Biochemist: The target is a probable nicotinate-nucleotide adenylyltransferase from Bacillota, and the binder is a 63-residue miniprotein.
Target sequence: MKIGIFGGSFNPPHKMHLHIAKSLLSRNYVDKVIFVPVSNFYGKKGLVSNQHRYEMLKRLVKDYPDMEVSNYEFQNKLIYTYETLRHFKECYSKDEIYFICGMDNLEEFHEWRHYEEILSTYQVIVITRNKEVEIPTYLKPYQKNIILAETHERNISSTSIRNTLLEGKVDENLTDEVYEYIKNNKLYEKENL
Starting binder: SVEEMTLEEMMEAFKRFKKRIGGHHPQDEITPKQLLKVRSPEELEEDMGPKLFEVLKRLAERE

A model of the two together, with the target as the first chain:
Amino acid sequence: MKIGIFGGSFNPPHKMHLHIAKSLLSRNYVDKVIFVPVSNFYGKKGLVSNQHRYEMLKRLVKDYPDMEVSNYEFQNKLIYTYETLRHFKECYSKDEIYFICGMDNLEEFHEWRHYEEILSTYQVIVITRNKEVEIPTYLKPYQKNIILAETHERNISSTSIRNTLLEGKVDENLTDEVYEYIKNNKLYEKENL
Amino acid sequence: SVEEMTLEEMMEAFKRFKKRIGGHHPQDEITPKQLLKVRSPEELEEDMGPKLFEVLKRLAERE
């Protein structure tokens, strides 16, 4: 099987995250997508709790049996991306691990701890708005392991959604179940008065 | 050497190190003191090297 690892803050998860996963699955880039939310191990303000982001992701993907959510990074320590990828390779030792990232990640990919291991060991799917984007020159030796996946991306971000929610407004880029979870748990609201 | 680095240079080196965590970790707000709490000194020195680990310790003392 081809297993896509989709890491992020998911603060909150939204329709574009779901669209990317659906697009990769329907186009046979991967057979399964595992969402891997980051840990708020150091108490970053504005990043809602691990459990809340996990629960929102579960709701986002509830109708998609080829999508899963992992709590592997929910540890009281720093987990590097290369460690996360090694974990999934060990869990799925007979499968191919695909790392899913955005085009902006490639600009400074060489800063990542053990980045050469990532690019030599795994296939890297890079989500892009168009196929005309060039892979940075320093990454060309790894080009055989880099897959450009053009998706229809709208300018949707968790930051803009959080701002809309802080204004007390409904954001149409949230699924109904994720929005209900946010509302019921009073997430992304002005602090209590 | 670390003794020749300005505070600004040390802060930039630490900012660059935070990128090593990986692209799906928005770690731009973690402080030197917080980092020392969530990974052992031995692991951090191995990950960063002795020079950058000394920078981390000096920045943490200023917090």
Structures and outcomes alike are computed, not measured: the effect of each mutation is read by comparing the interface scores that a structure prediction model gives before and after. The first mutant is R20->F. R20 sits in the binder's helix 1, lies against the target's W112 and R113, and shares a backbone-backbone H-bond with R113. Its positive charge is also close to that of R113. What does phenylalanine do there?

Structural biologist: The calculation sees no real difference, so the starting design remains the current lead. F20 keeps the backbone H-bond with R113 and removes the like charge, but its ring now rests on the target's E111 instead of W112 and R113. Nearby, the binder's R16 loses its salt bridge with E111, K19 loses its packing on E108, and I21 loses a backbone-backbone H-bond with T81. Relief from the charge clash is probably offset by these losses.

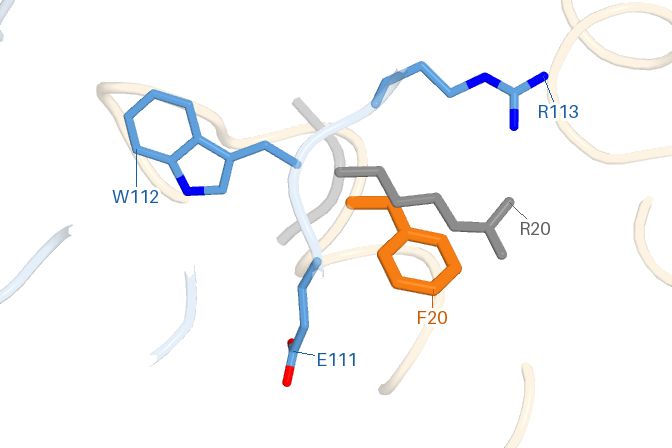
Close-up of R20->F with the target's E111, W112 and R113; the old side chain is gray, the new one orange and the target's residues blue. Here and below, any dashes link polar atoms that lie close in one sampled model; the text follows the consensus of the predictions, so the two can differ.

Biochemist: Next is G22->Y. G22 is in the loop after helix 1 and makes only slight contact with the target's T81 and W112. Does a large aromatic side chain find a place here?

Structural biologist: The mutation is disfavored by the calculation, and G22 stays. The model can't place Y22 with confidence, so there are no new contacts to interpret. One inference is that the loop has little room for a bulky side chain at this point.

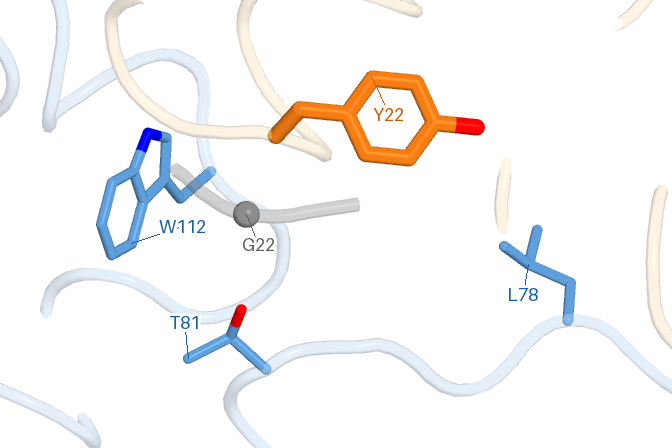
Close-up of G22->Y, laid onto the earlier design's pose, with the target's L78, T81 and W112.

Biochemist: Now V38->A, in helix 2. V38 packs on the target's F41 and K77 and pairs with L78 through a backbone-backbone H-bond. What happens when the side chain is trimmed?

Structural biologist: The modelled interface improves, and V38->A is carried forward into the current lead. A38 still packs on F41 and keeps the backbone H-bond with L78. It now touches L78's side of the site rather than K77, while the binder's R20 loses its contact with W112. A smaller side chain probably lets the helix sit more comfortably against the target here.

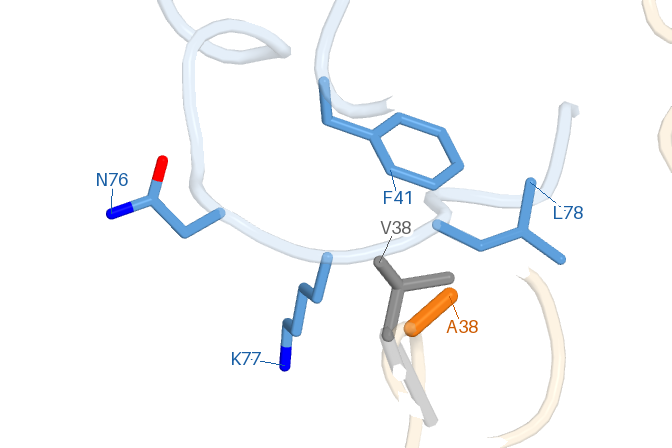
Close-up of V38->A with the target's F41, N76, K77 and L78.

Biochemist: The next mutant puts I21->F on top of V38->A. I21, in helix 1, packs on the target's L78 and Y80, and its backbone H-bonds with T81. How does the ring compare with the isoleucine?

Structural biologist: It is predicted to stabilize the complex, so I21->F joins V38->A in the current lead. F21 keeps every one of those contacts. Elsewhere the changes are mixed: the binder's H24 now reaches G8 and R39 packs on K77, but D28 loses its salt bridge with K44, R39 its packing on L78, and E46 a backbone H-bond to R113. The likely reason is that a larger, aromatic side chain offers more hydrophobic surface to L78 and Y80.

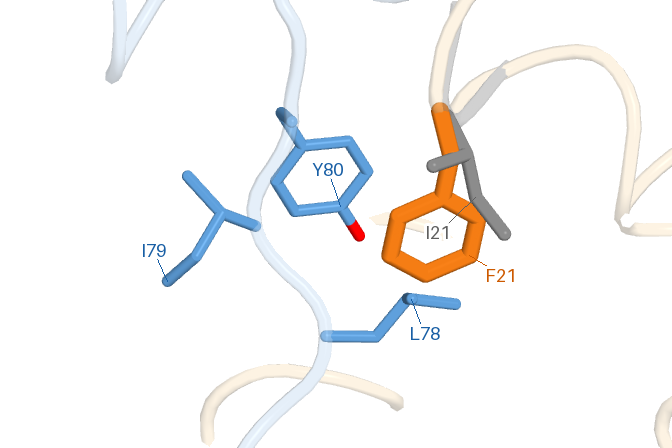
Close-up of I21->F with the target's L78, I79 and Y80.

Biochemist: Two mutations come together next: K19->L/Q34->I. K19, in helix 1, packs on the target's E108 and E111 and forms a salt bridge with E108. Q34, in helix 2, packs on Y42, and its side chain H-bonds to Y42's backbone. Both replacements give up polar contacts. What is the result?

Structural biologist: There is a predicted gain, and both mutations enter the current lead. L19 still packs on E108 and E111 without the salt bridge, and I34 still packs on Y42 without the H-bond. The binder's H24 also loses its contact with V38 and its H-bond to E73. Hydrophobic packing may be worth more here than the polar contacts it replaces, but the pair can't tell us which mutation matters, or whether both do.

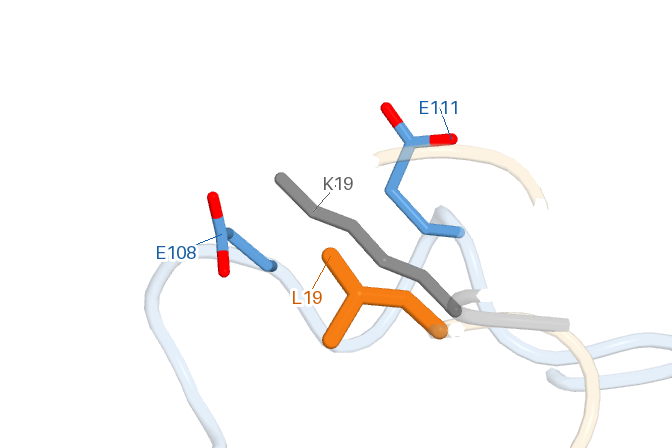
Close-up of K19->L with the target's E108 and E111.

Biochemist: Another pair: R16->K/E29->D. R16, in helix 1, holds a salt bridge with the target's E111, and E29, in a loop, packs on K44. Both swaps keep the charge. Is that enough?

Structural biologist: No, the modelled interface deteriorates sharply, and neither mutation is kept. Yet the listed contacts look sound: K16 keeps the salt bridge with E111 and packs on it, and D29 packs on K44 and gains a salt bridge with it. The contacts don't explain the loss, and the pair doesn't show which mutation is responsible.

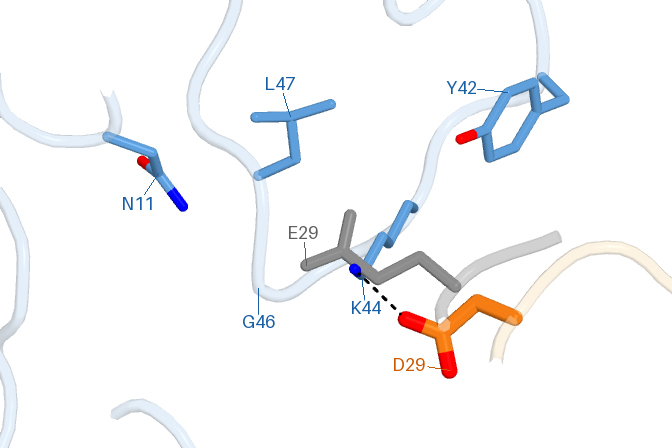
Close-up of E29->D with the target's N11, Y42, K44, G46 and L47.

Biochemist: What about G23->P? G23 is next to G22 in the loop and only grazes the target's N105 and W112.

Structural biologist: The mutation is strongly disfavored by the calculation, so G23 stays. P23 does make more contact, packing on F99, N105 and W112. Proline is rigid where glycine is flexible, so the likely cost is a loop that can no longer take the shape it needs.

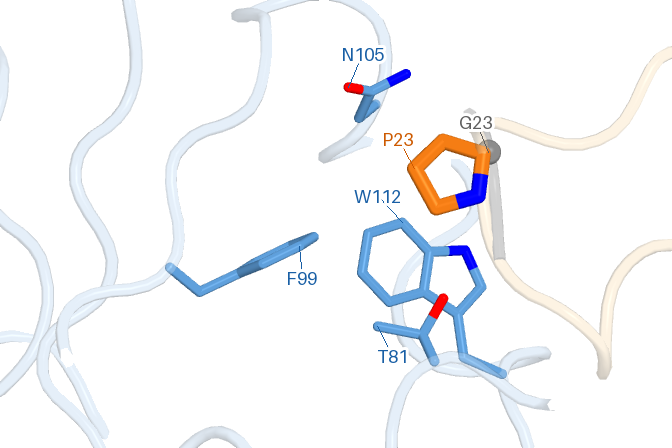
Close-up of G23->P with the target's T81, F99, N105 and W112.

Biochemist: Further along the loop, P26->N. In the current lead, P26 has only light contact with the target's S9, V38 and Y42. Does a polar side chain change much?

Structural biologist: The modelled interaction is essentially unchanged, and P26 is retained. N26 makes no steady contact with the target, although the binder's H24 packs on V38 and H-bonds to E73 again. P26 contributes little contact to begin with, which probably explains why little is lost.

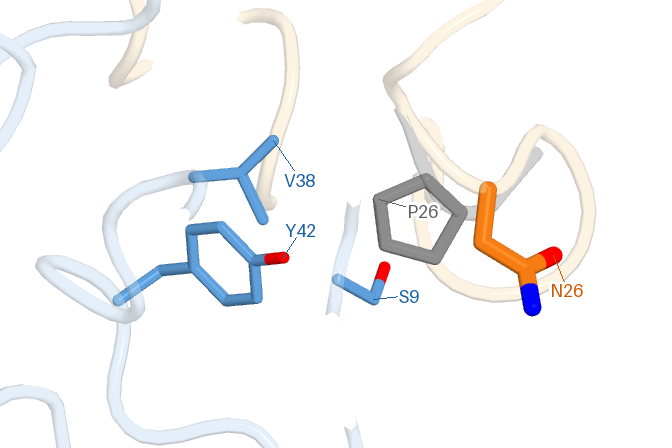
Close-up of P26->N with the target's S9, V38 and Y42.

Biochemist: And at the same position, P26->K, which brings a long, positively charged side chain to that lightly touching spot?

Structural biologist: Again the calculation is neutral, and the current lead doesn't change. K26 forms a salt bridge with the target's D104, and H24 packs on V38. The new charge pair may simply be offset by the cost of pulling both charges out of water.

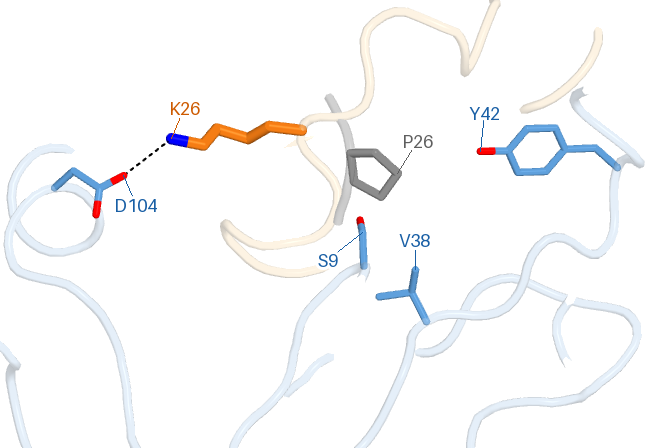
Close-up of P26->K with the target's S9, V38, Y42 and D104.

Biochemist: Then G23->P/E29->D, two mutations already seen in other mutants. G23 grazes N105 and W112, and E29 packs on K44. How do they fare together?

Structural biologist: The pair is predicted to destabilize the complex severely, and the current lead stands. P23 packs on W112, and D29 forms a salt bridge with K44. Meanwhile R16 loses its salt bridge with E111, L19 its packing on E108, and F21 a backbone-backbone H-bond with T81. G23->P has the same large cost by itself, so the rigid proline is a likely contributor; what E29->D adds remains unclear.

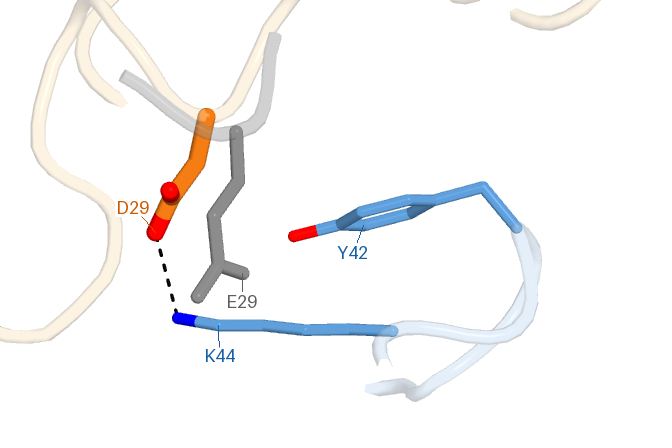
Close-up of E29->D, the old binder laid onto the new pose, with the target's Y42 and K44.

Biochemist: Back to G22, with its slight contact with T81 and W112. This mutant is G22->I. Does a compact hydrophobic side chain suit the site?

Structural biologist: There is a large predicted loss, and the glycine stays. As with Y22, the model has no reliable placement for I22. Since tyrosine and isoleucine both fail here, the trouble may be having any sizeable side chain at this position, rather than one particular chemistry.

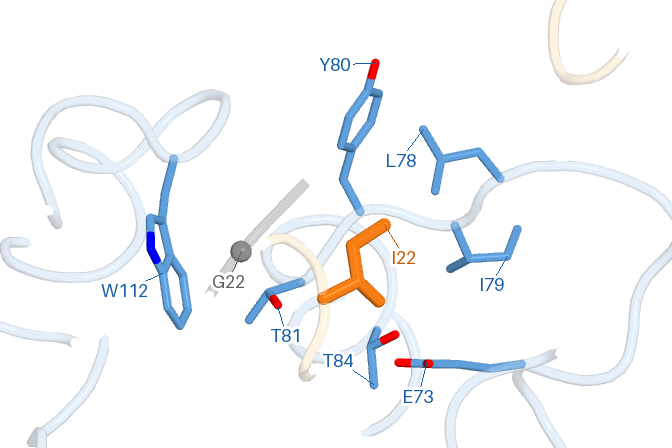
Close-up of G22->I with the target's E73, L78, I79, Y80, T81, T84 and W112.

Biochemist: Next, R20->S/P26->N. R20 packs on R113, H-bonds with it backbone to backbone, and places a like charge near it. P26 is the light contact near S9, V38 and Y42.

Structural biologist: The score barely moves, so neither mutation is adopted. S20 keeps the backbone H-bond and the packing on R113 while removing the like charge, and N26 again finds no steady contact. The binder's Q27 gains an H-bond to Y42 and D47 a backbone H-bond to R113, while H25 loses its packing on L78 and R39 its packing on K77. Gains and losses probably balance out.

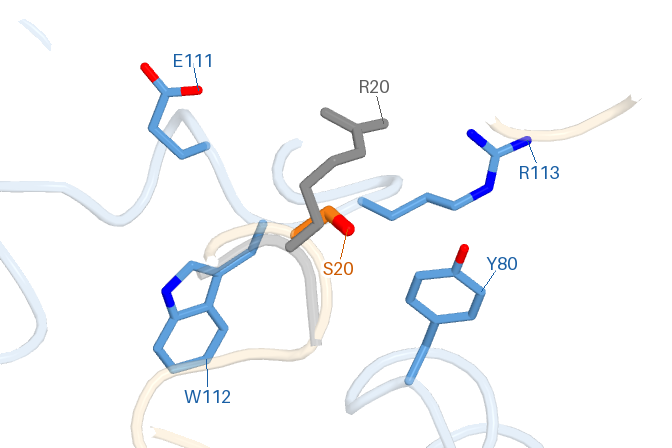
Close-up of R20->S with the target's Y80, E111, W112 and R113.

Biochemist: I30->V is a subtle one. I30 is in the loop before helix 2 and, in the current lead, has only marginal contact with the target's L78. Does losing one carbon matter?

Structural biologist: It does: the modelled interaction gets weaker, and I30 is kept. V30 actually packs on L78, and H24 packs on V38, while H25 loses its contact with L78. These contacts don't account for the result, though a smaller side chain may fill the space less well.

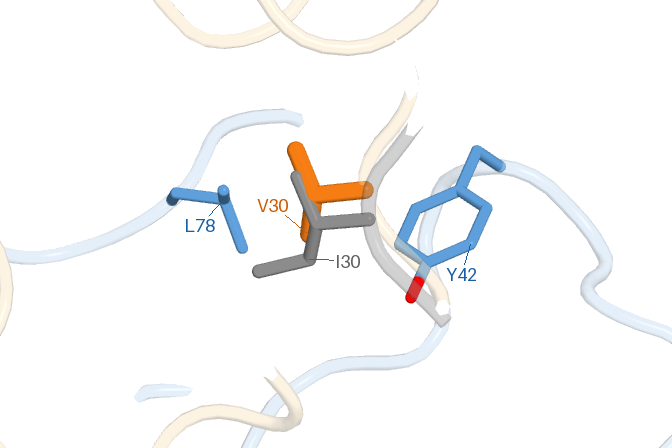
Close-up of I30->V with the target's Y42 and L78.

Biochemist: L19->I tests the shape of the side chain at a position already changed. L19 packs on the target's E108 and E111. Are the two isomers interchangeable?

Structural biologist: Not by this calculation, which disfavors isoleucine, so L19 stays. I19 packs on the same two glutamates, and H24 gains a contact with V38, but D47 loses its packing on Y80. Isoleucine branches close to the backbone, which generally suits a helix less well than leucine, and that may be the cost.

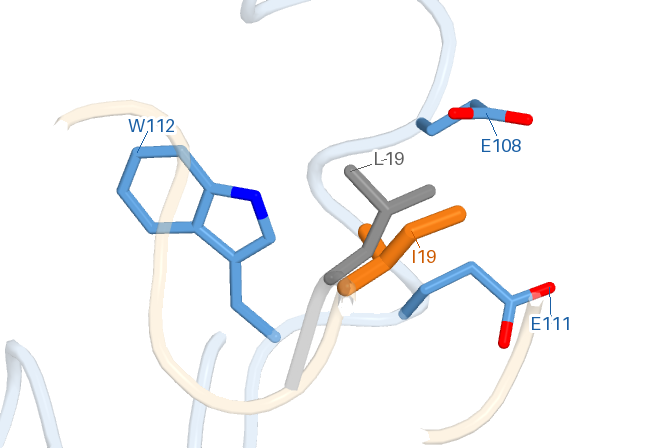
Close-up of L19->I with the target's E108, E111 and W112.

Biochemist: And G22->D, which puts a small, negatively charged side chain where G22 only grazes T81 and W112?

Structural biologist: The modelled interface deteriorates badly, and the mutation is dropped. D22 packs on the target's G7, but the whole pose shifts: F21 loses a backbone-backbone H-bond with T81, and R39 moves away from K77. Aromatic, aliphatic and charged replacements have now all failed at G22, which suggests that the loop needs glycine itself.

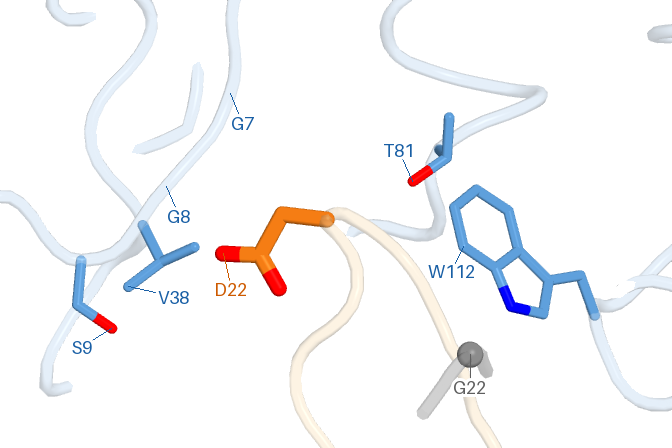
Close-up of G22->D, the old binder laid onto the new pose, with the target's G7, G8, S9, V38, T81 and W112.

Biochemist: Which design is the overall best, then?

Structural biologist: The one carrying K19->L, I21->F, Q34->I and V38->A, which the calculation favors over the starting design by a large margin.
Final binder: SVEEMTLEEMMEAFKRFKLRFGGHHPQDEITPKILLKARSPEELEEDMGPKLFEVLKRLAERE

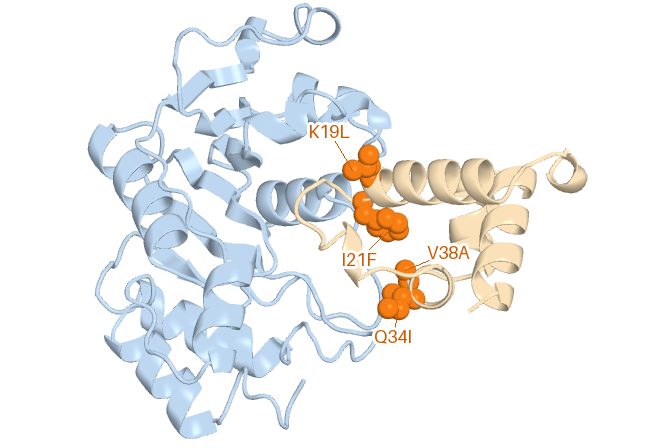
The whole final complex, with the target in pale blue, the binder in pale orange and the side chains that differ from the start as orange spheres.

Biochemist: So what does this target want from a binder?

Structural biologist: The predictions favor a hydrophobic core with polar contacts around it. At 21, a large aromatic side chain is preferred against the target's L78 and Y80, with the backbone H-bonded to T81. At 38, small alanine beats valine beside F41. Leucine at 19 and isoleucine at 34 look favorable against E108/E111 and Y42, but they arrived together, so their separate shares are unknown; at 19, leucine does beat isoleucine. At 30, isoleucine is preferred to valine.

Around that core, R16 pairs with E111, R39 with E83, and D47 with R113. R39 and D47 are never varied, so their importance is inferred from contacts alone. R16->K and E29->D are best avoided as a pair, with the blame unassigned.

The clearest warning concerns the loop: keep G22 free of the side chains tried, and don't put proline at 23. Positions 20 and 26 look tolerant, and even a new salt bridge from 26 brings no predicted gain. Extra contacts alone are a poor guide, because P23 gains several and still scores far worse. Whether any of these designs really binds is unknown until it is measured.